Tuning a nanobody against a PqqD family protein

The binder covers a patch of a PqqD family protein from Myxococcia where a strand runs beside a helix, with hydrophobic side chains between them and polar groups around the rim. All structures and binding effects described here come from computation, and none has been measured.

Target sequence, possibly one domain of the protein: MSGKQAKGGGKAKGGGKERRYRRHPDVAHRIIDGTAVIVVPATQSMHTLNEVGSFIWQSCEGKTEAEIVEAIVAEFEVDEATARADFAAFAADLIEKKMLVAQQE

Starting nanobody: QVQLQESGGGLEQPGGSLRLSCATSGVISGIIDLGWYRQAPGKQRELVATFINLRSIKYADFVEGRFTISRDNAKNTVYLQMNGLRPEDTAVYYCHAIQKSSSGGILTDYWGQGTQVTVSS

Structure prediction before any mutation:
């Protein structure tokens, strides 16, 4: 039970926004047997995500890095530091391919 | 980005031979599969032959030993040697690659523009 340290801080409000991830609005996707397949119409490219990537794709909408990393750790047998590094690399790949956006919200 | 450019298609007689070439260029690191598909009019695109993980080779059953896939790493080129051609081999032949992203989490398919192979009946 660690709600007290998270509560006691209470300083998440500086009027600042948090960086949140959203699927790019111009892509189409389908989930086929648990695998995300994504089409980027502007380039007519098709991309297939691995198991962890498919999980992230389906659960990332509107979430911060911390929330996504927490979801990865809860779903897979991986420590937080590894999950954070893997997510950062994966998100960078998706952003480069215009499949994901990250915005301060 | 991977660019694939096919050449070597044409018209042949039954029993003849053709050699298709596919030059790869662009950002080619991370390519794990590289090979050939074909599409005849009114049919779905189908595998012909491909390298898997750039080490093992898979051939479609219809190849029946007539086609051989090979590659020249120095030229970044994959080849399809087609012997014993039949009218049923008439199709557009496409070079195909699968590239794994640097994170390893994304596979991307790339296709060439295709080269026509026509075997007279």

Residues are numbered sequentially along each chain, without an antibody numbering scheme. The starting nanobody binds through its CDR3 loop in the model. Its Gly105, Leu107 and Asp109 pair backbone to backbone with the target's Asn50, Thr48 and Met46. Its Ile106 points between strand and helix, and Ser101, Ser102 and Ser103 meet the target's Asp93. Each step is compared with the baseline, the best design so far. Swaps always refer to the nanobody.

Step 1. I98L and L107S alter CDR3, where Ile98 has no steady target contact and Leu107 shares a backbone hydrogen bond with the target's Thr48. Predicted binding is much weaker, and the complex cannot be modelled reliably. Either swap might disturb the loop's shape, but the contacts offer no explanation.

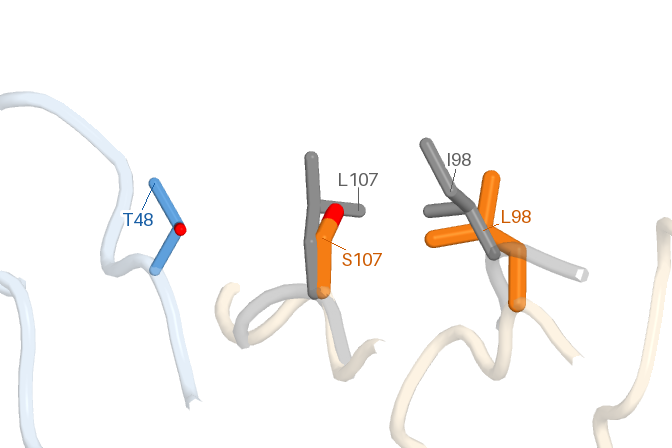
L107S and I98L with the target's Thr48, showing old side chains in gray, new ones in orange and target residues in blue. Throughout, dashed lines are the polar contacts of just the one model drawn; the discussion ignores those that don't recur across predictions.

Step 2. S103T changes a serine that hydrogen-bonds to the target's Asp93 and rests on Ala89. I106A changes the isoleucine lodged in a pocket of target residues His47, Leu49, Phe90, Asp93, Leu94 and Lys97. The pair gives much weaker predicted binding, with no dependable pose. Alanine probably leaves the pocket underfilled, though threonine may also fit poorly.

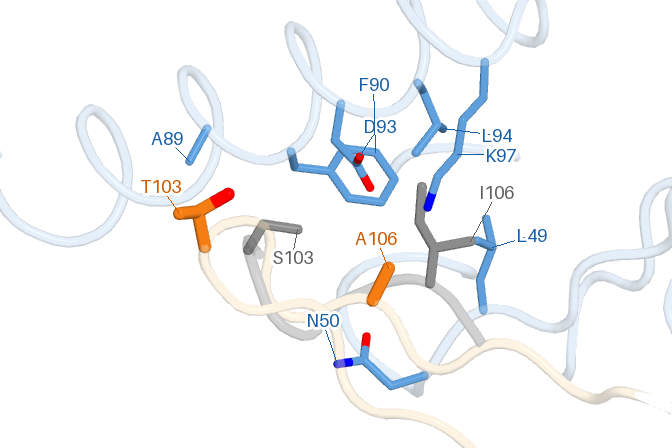
I106A and S103T among target residues including Leu49, Phe90, Asp93 and Leu94.

Step 3. G105H and L107R replace residues that touch the target through backbone bonds, to Asn50 and Thr48 respectively. Predicted binding is stronger, and this design becomes the baseline. Both bonds survive, while His105 adds hydrogen bonds to the target's Asn50 and Asp86 and packs against them, Val52 and Phe90. The nanobody's Gly104 also gains a backbone bond to Asn50. A ring with polar nitrogens plausibly suits this partly hydrophobic corner, although arginine's share is not isolated.

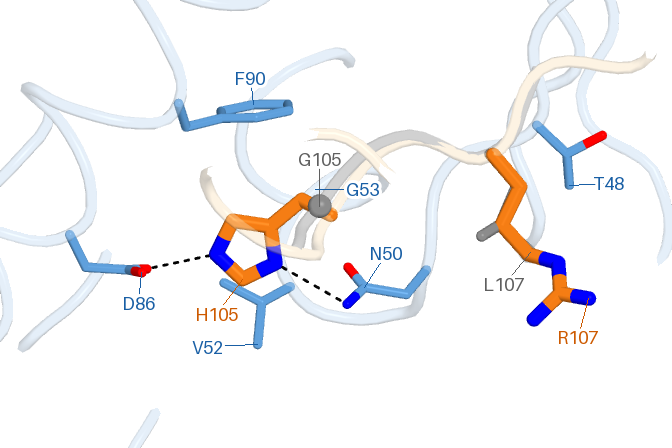
G105H and L107R with the target's Thr48, Asn50, Val52, Asp86 and Phe90.

Step 4. L34M changes a CDR1 residue with no steady target contact, and R107F changes the backbone partner of the target's Thr48. Together they yield stronger predicted binding and join the baseline. Met34 stays out of the interface and Phe107 keeps the same bond, so the contacts leave the gain unexplained.

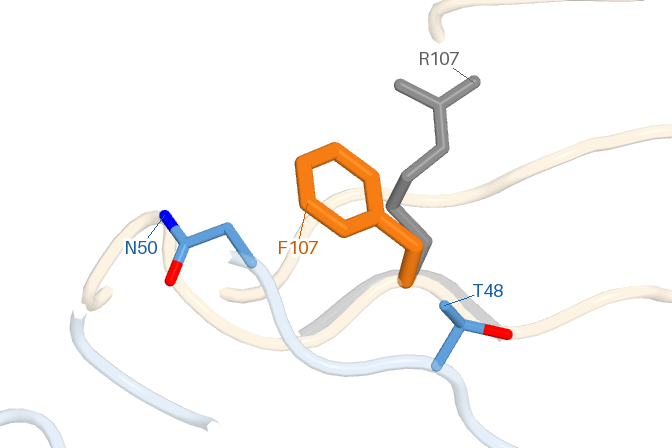
R107F beside the target's Thr48 and Asn50.

Step 5. S102E replaces a hydrogen-bond partner of the target's Asp93, and I106F replaces the isoleucine in the pocket. Predicted binding comes out much weaker. Phe106 touches the same pocket residues, but Glu102, despite a backbone bond to Asp93, brings a negative charge close to it. The nanobody's Ser101 also loses its hold on Asp93. Repulsion is a likely cause, perhaps along with the ring's bulk.

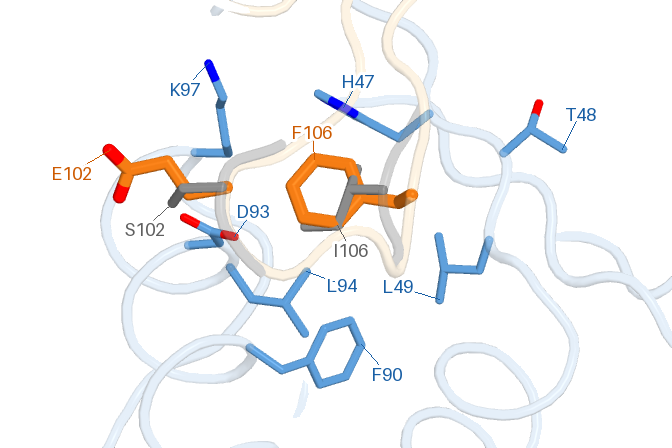
I106F and S102E with the target's His47, Leu49, Phe90, Asp93 and Lys97.

Step 6. I106R acts on the pocket residue, and F107N on its neighbour, which pairs with the target's Thr48. No trustworthy pose emerges, and predicted binding is far weaker. Burying a charge in a largely hydrophobic pocket near the target's Lys97 would be costly, though asparagine may contribute.

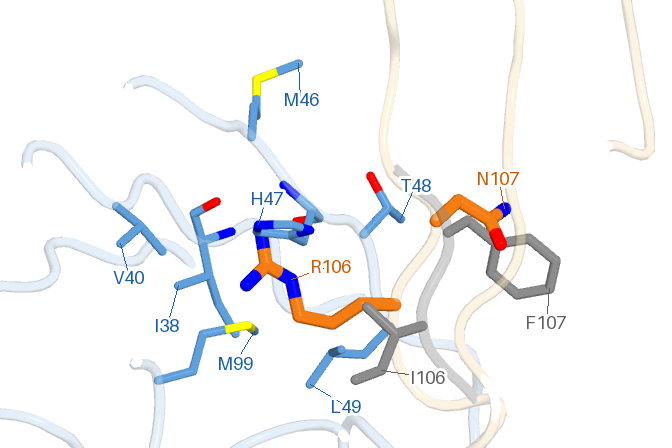
I106R and F107N, laid onto the earlier design's pose, near the target's Met46, His47, Thr48 and Leu49.

Step 7. S103F comes alone. In the baseline, Ser103 lies against the target's Ala89 and Phe90 and bonds to Asp93 through both backbone and side chain. This single swap makes predicted binding much weaker and leaves the pose uncertain. Phenylalanine lacks the hydroxyl and is probably too large for a spot so close to the helix.

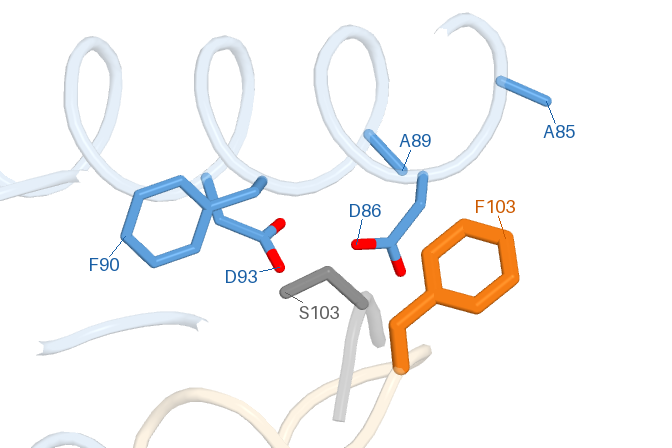
S103F with the target's Asp86, Ala89, Phe90 and Asp93.

Step 8. H105A removes the ring that bonds to the target's Asn50 and Asp86, while F107L restores leucine opposite Thr48. The result is much weaker predicted binding. Both backbone bonds persist, but Ala105 packs only on Phe90 and makes no side-chain hydrogen bonds. This supports a role for histidine, although the swap at 107 may add to the loss.

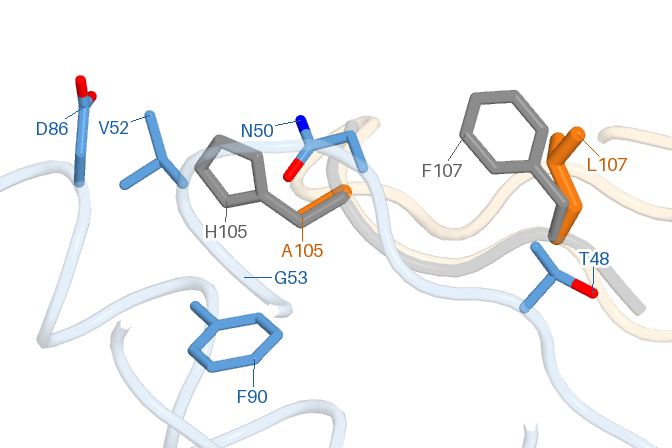
H105A and F107L with the target's Thr48, Asn50, Val52, Asp86 and Phe90.

Step 9. S101N changes a serine that bonds to and packs on the target's Asp93, and I106Y changes the pocket isoleucine. Predicted binding is far weaker. Tyr106 retains the pocket contacts, reaches the target's Met99 and hydrogen-bonds to Lys97. However, Asn101 only grazes Asp93, and the nanobody's Ser103 loses its side-chain bond there. The larger ring may push the loop away from the helix, so extra contacts need not mean a better fit.

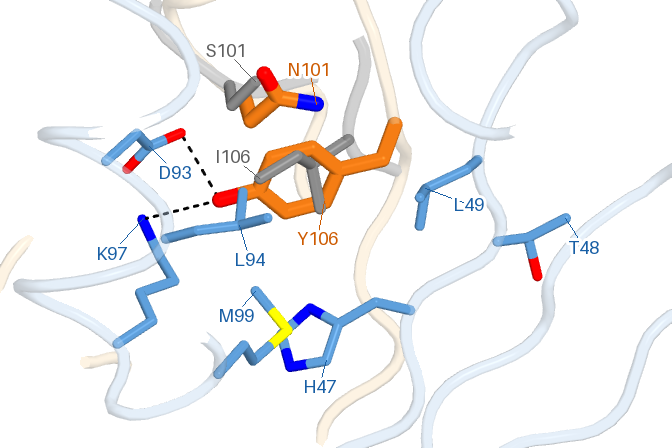
I106Y and S101N with the target's Leu49, Asp93, Leu94, Lys97 and Met99.

Step 10. S103N and G104P replace the serine held against the target's Asp93 and the glycine whose backbone bonds to Asn50. The variant has much weaker predicted binding and no credible placement. Asparagine may crowd the helix, while proline restricts the backbone and may prevent the turn that glycine allows.

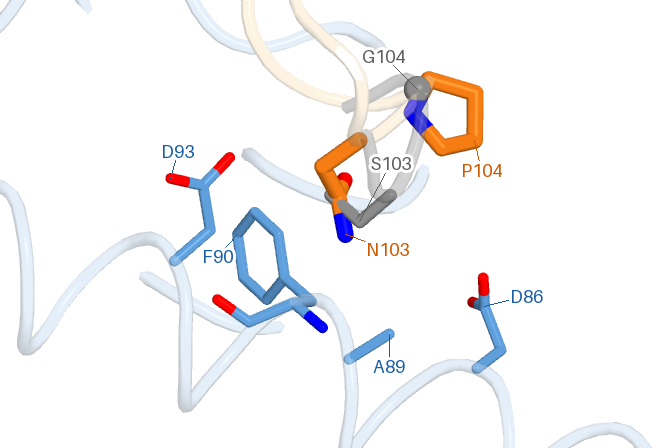
S103N and G104P near the target's Asp86, Ala89, Phe90 and Asp93.

Step 11. T108L changes a threonine that packs on the target's His47 and hydrogen-bonds to it. On its own, the swap leaves predicted binding much weaker, without a reliable pose. Leucine is larger and has no hydroxyl, and either difference could spoil the fit against His47.

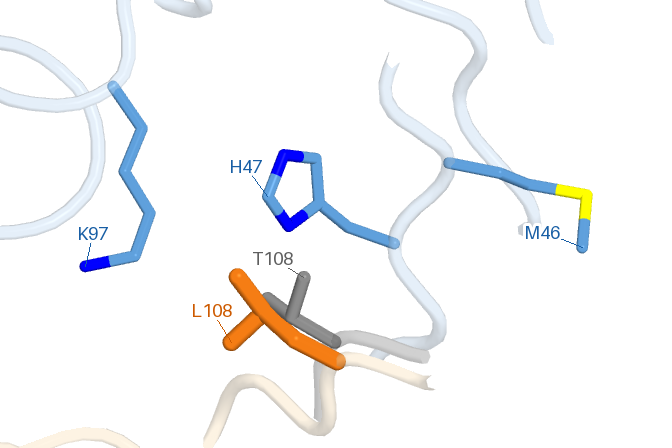
T108L with the target's Met46, His47 and Lys97.

Step 12. D109H replaces an aspartate that, in the current baseline, only brushes the target's Met46. Predicted binding becomes stronger, and the swap is carried forward. His109 pairs backbone to backbone with Met46, packs on Met46 and Thr48, and hydrogen-bonds to Thr48. Its ring probably secures this end of the strand pairing, outweighing the loss of packing between the nanobody's Ser101 and the target's Asp93.

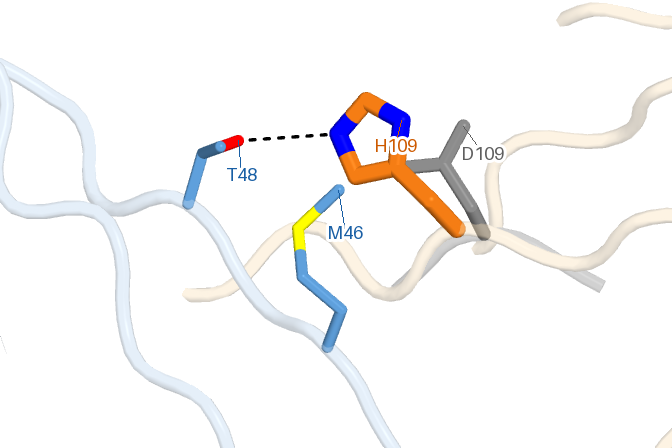
D109H beside the target's Met46 and Thr48.

Step 13. S103A and T108A remove the hydroxyls that bond to the target's Asp93 and His47, respectively. Much weaker binding is predicted. Ala103 keeps its backbone bond and its contact with Ala89, Ala108 hardly reaches the target, and the nanobody's Ser102 lets go of Asp93. Small size alone appears insufficient in at least one of these positions.

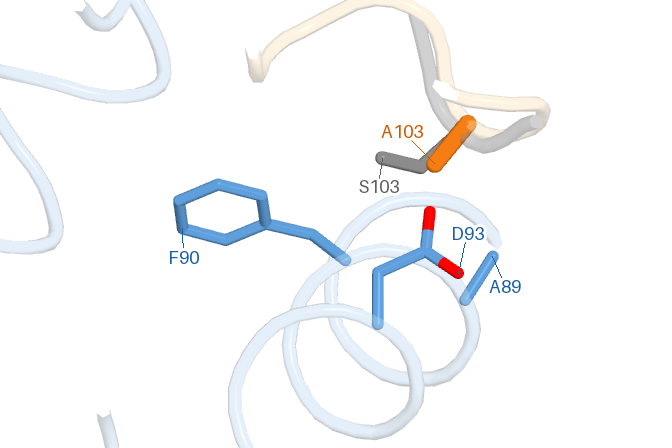
S103A with the target's Ala89, Phe90 and Asp93.

Step 14. S101G removes a hydroxyl bonded to the target's Asp93. F107S replaces a residue that pairs with Thr48 and now also rests on Asn50. Predicted binding is weaker. Gly101 makes only marginal contact, and Ser107 keeps the backbone bond but loses the packing. That lost packing or a more flexible loop could be responsible.

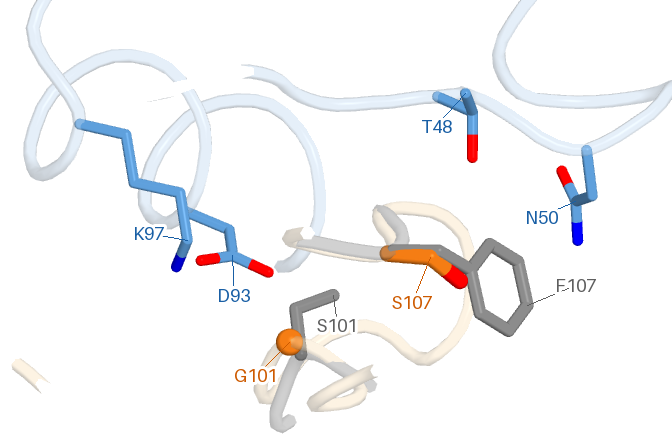
F107S and S101G with the target's Thr48, Asn50, Asp93 and Lys97.

Step 15. S103T and T108S add a methyl group to one partner of the target's Asp93 and take one from the partner of His47. These modest changes give weaker predicted binding. Ser108 still bonds to His47 but no longer packs on it. Thr103 touches only Ala89, and the nanobody's Ser101 and Ser102 also lose their bonds to Asp93. Branching at 103 may displace this stretch of loop, though the swaps are not separated.

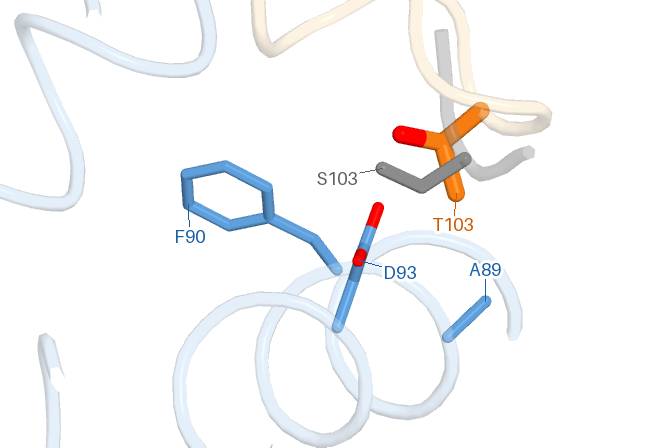
S103T near the target's Ala89, Phe90 and Asp93.

Step 16. S101A and S102Q replace serines that each hydrogen-bond to the target's Asp93. Predicted binding is about the same, so the baseline stays. Ala101 packs on Asp93 and Gln102 merely skims it. These hydrogen bonds seem dispensable while Ser103 is in place.

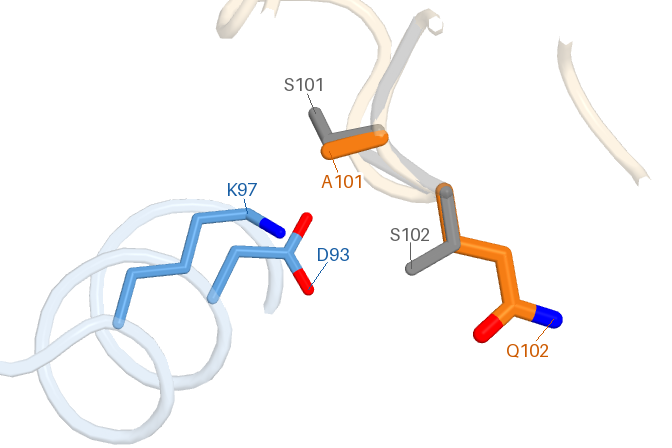
S101A and S102Q with the target's Asp93 and Lys97.

Step 17. S102R changes a partner of the target's Asp93, and I106L changes the pocket isoleucine. There is little change in predicted binding, and the baseline is kept. Arg102 scarcely meets Asp93, forming no salt bridge. Leu106 gives up the target's Phe90 and Asp93 but reaches Met99, suggesting that the pocket accepts another aliphatic side chain of the same size.

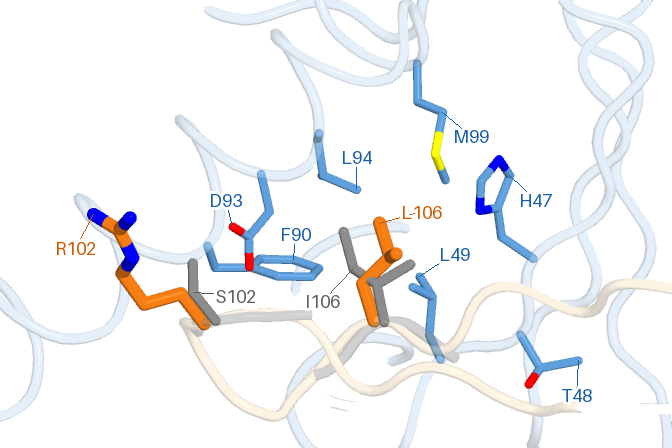
I106L and S102R with the target's His47, Leu49, Phe90, Asp93, Leu94 and Met99.

The best design is the baseline from step 12, carrying L34M, G105H, L107F and D109H. Its predicted binding is much stronger than that of the starting nanobody, and its interface is modelled with confidence.

Final nanobody: QVQLQESGGGLEQPGGSLRLSCATSGVISGIIDMGWYRQAPGKQRELVATFINLRSIKYADFVEGRFTISRDNAKNTVYLQMNGLRPEDTAVYYCHAIQKSSSGHIFTHYWGQGTQVTVSS

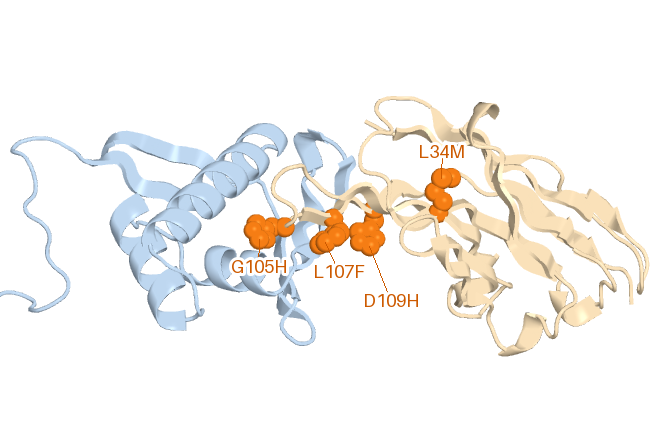
The whole final complex, with the target in pale blue, the nanobody in pale orange and side chains that differ from the start as orange spheres.

For this target, the predictions favor a CDR3 that pairs its backbone with the target's Met46, Thr48 and Asn50 and places isoleucine, or possibly leucine, at 106 in the hydrophobic pocket. They favor histidine at 105, reaching the target's Asn50 and Asp86, and at 109, against Met46 and Thr48. Small hydroxyl-bearing residues suit the tight spots, with serine at 103 for the target's Asp93 and threonine at 108 for His47. Phenylalanine at 107 and methionine at 34 are favored as a pair, while 101 and 102 allow some variety.

The clearest things to avoid are a large aromatic at 103 and leucine at 108. Evidence from paired swaps also argues against tiny, aromatic or charged residues at 106, proline at 104, and a negative charge beside the target's Asp93.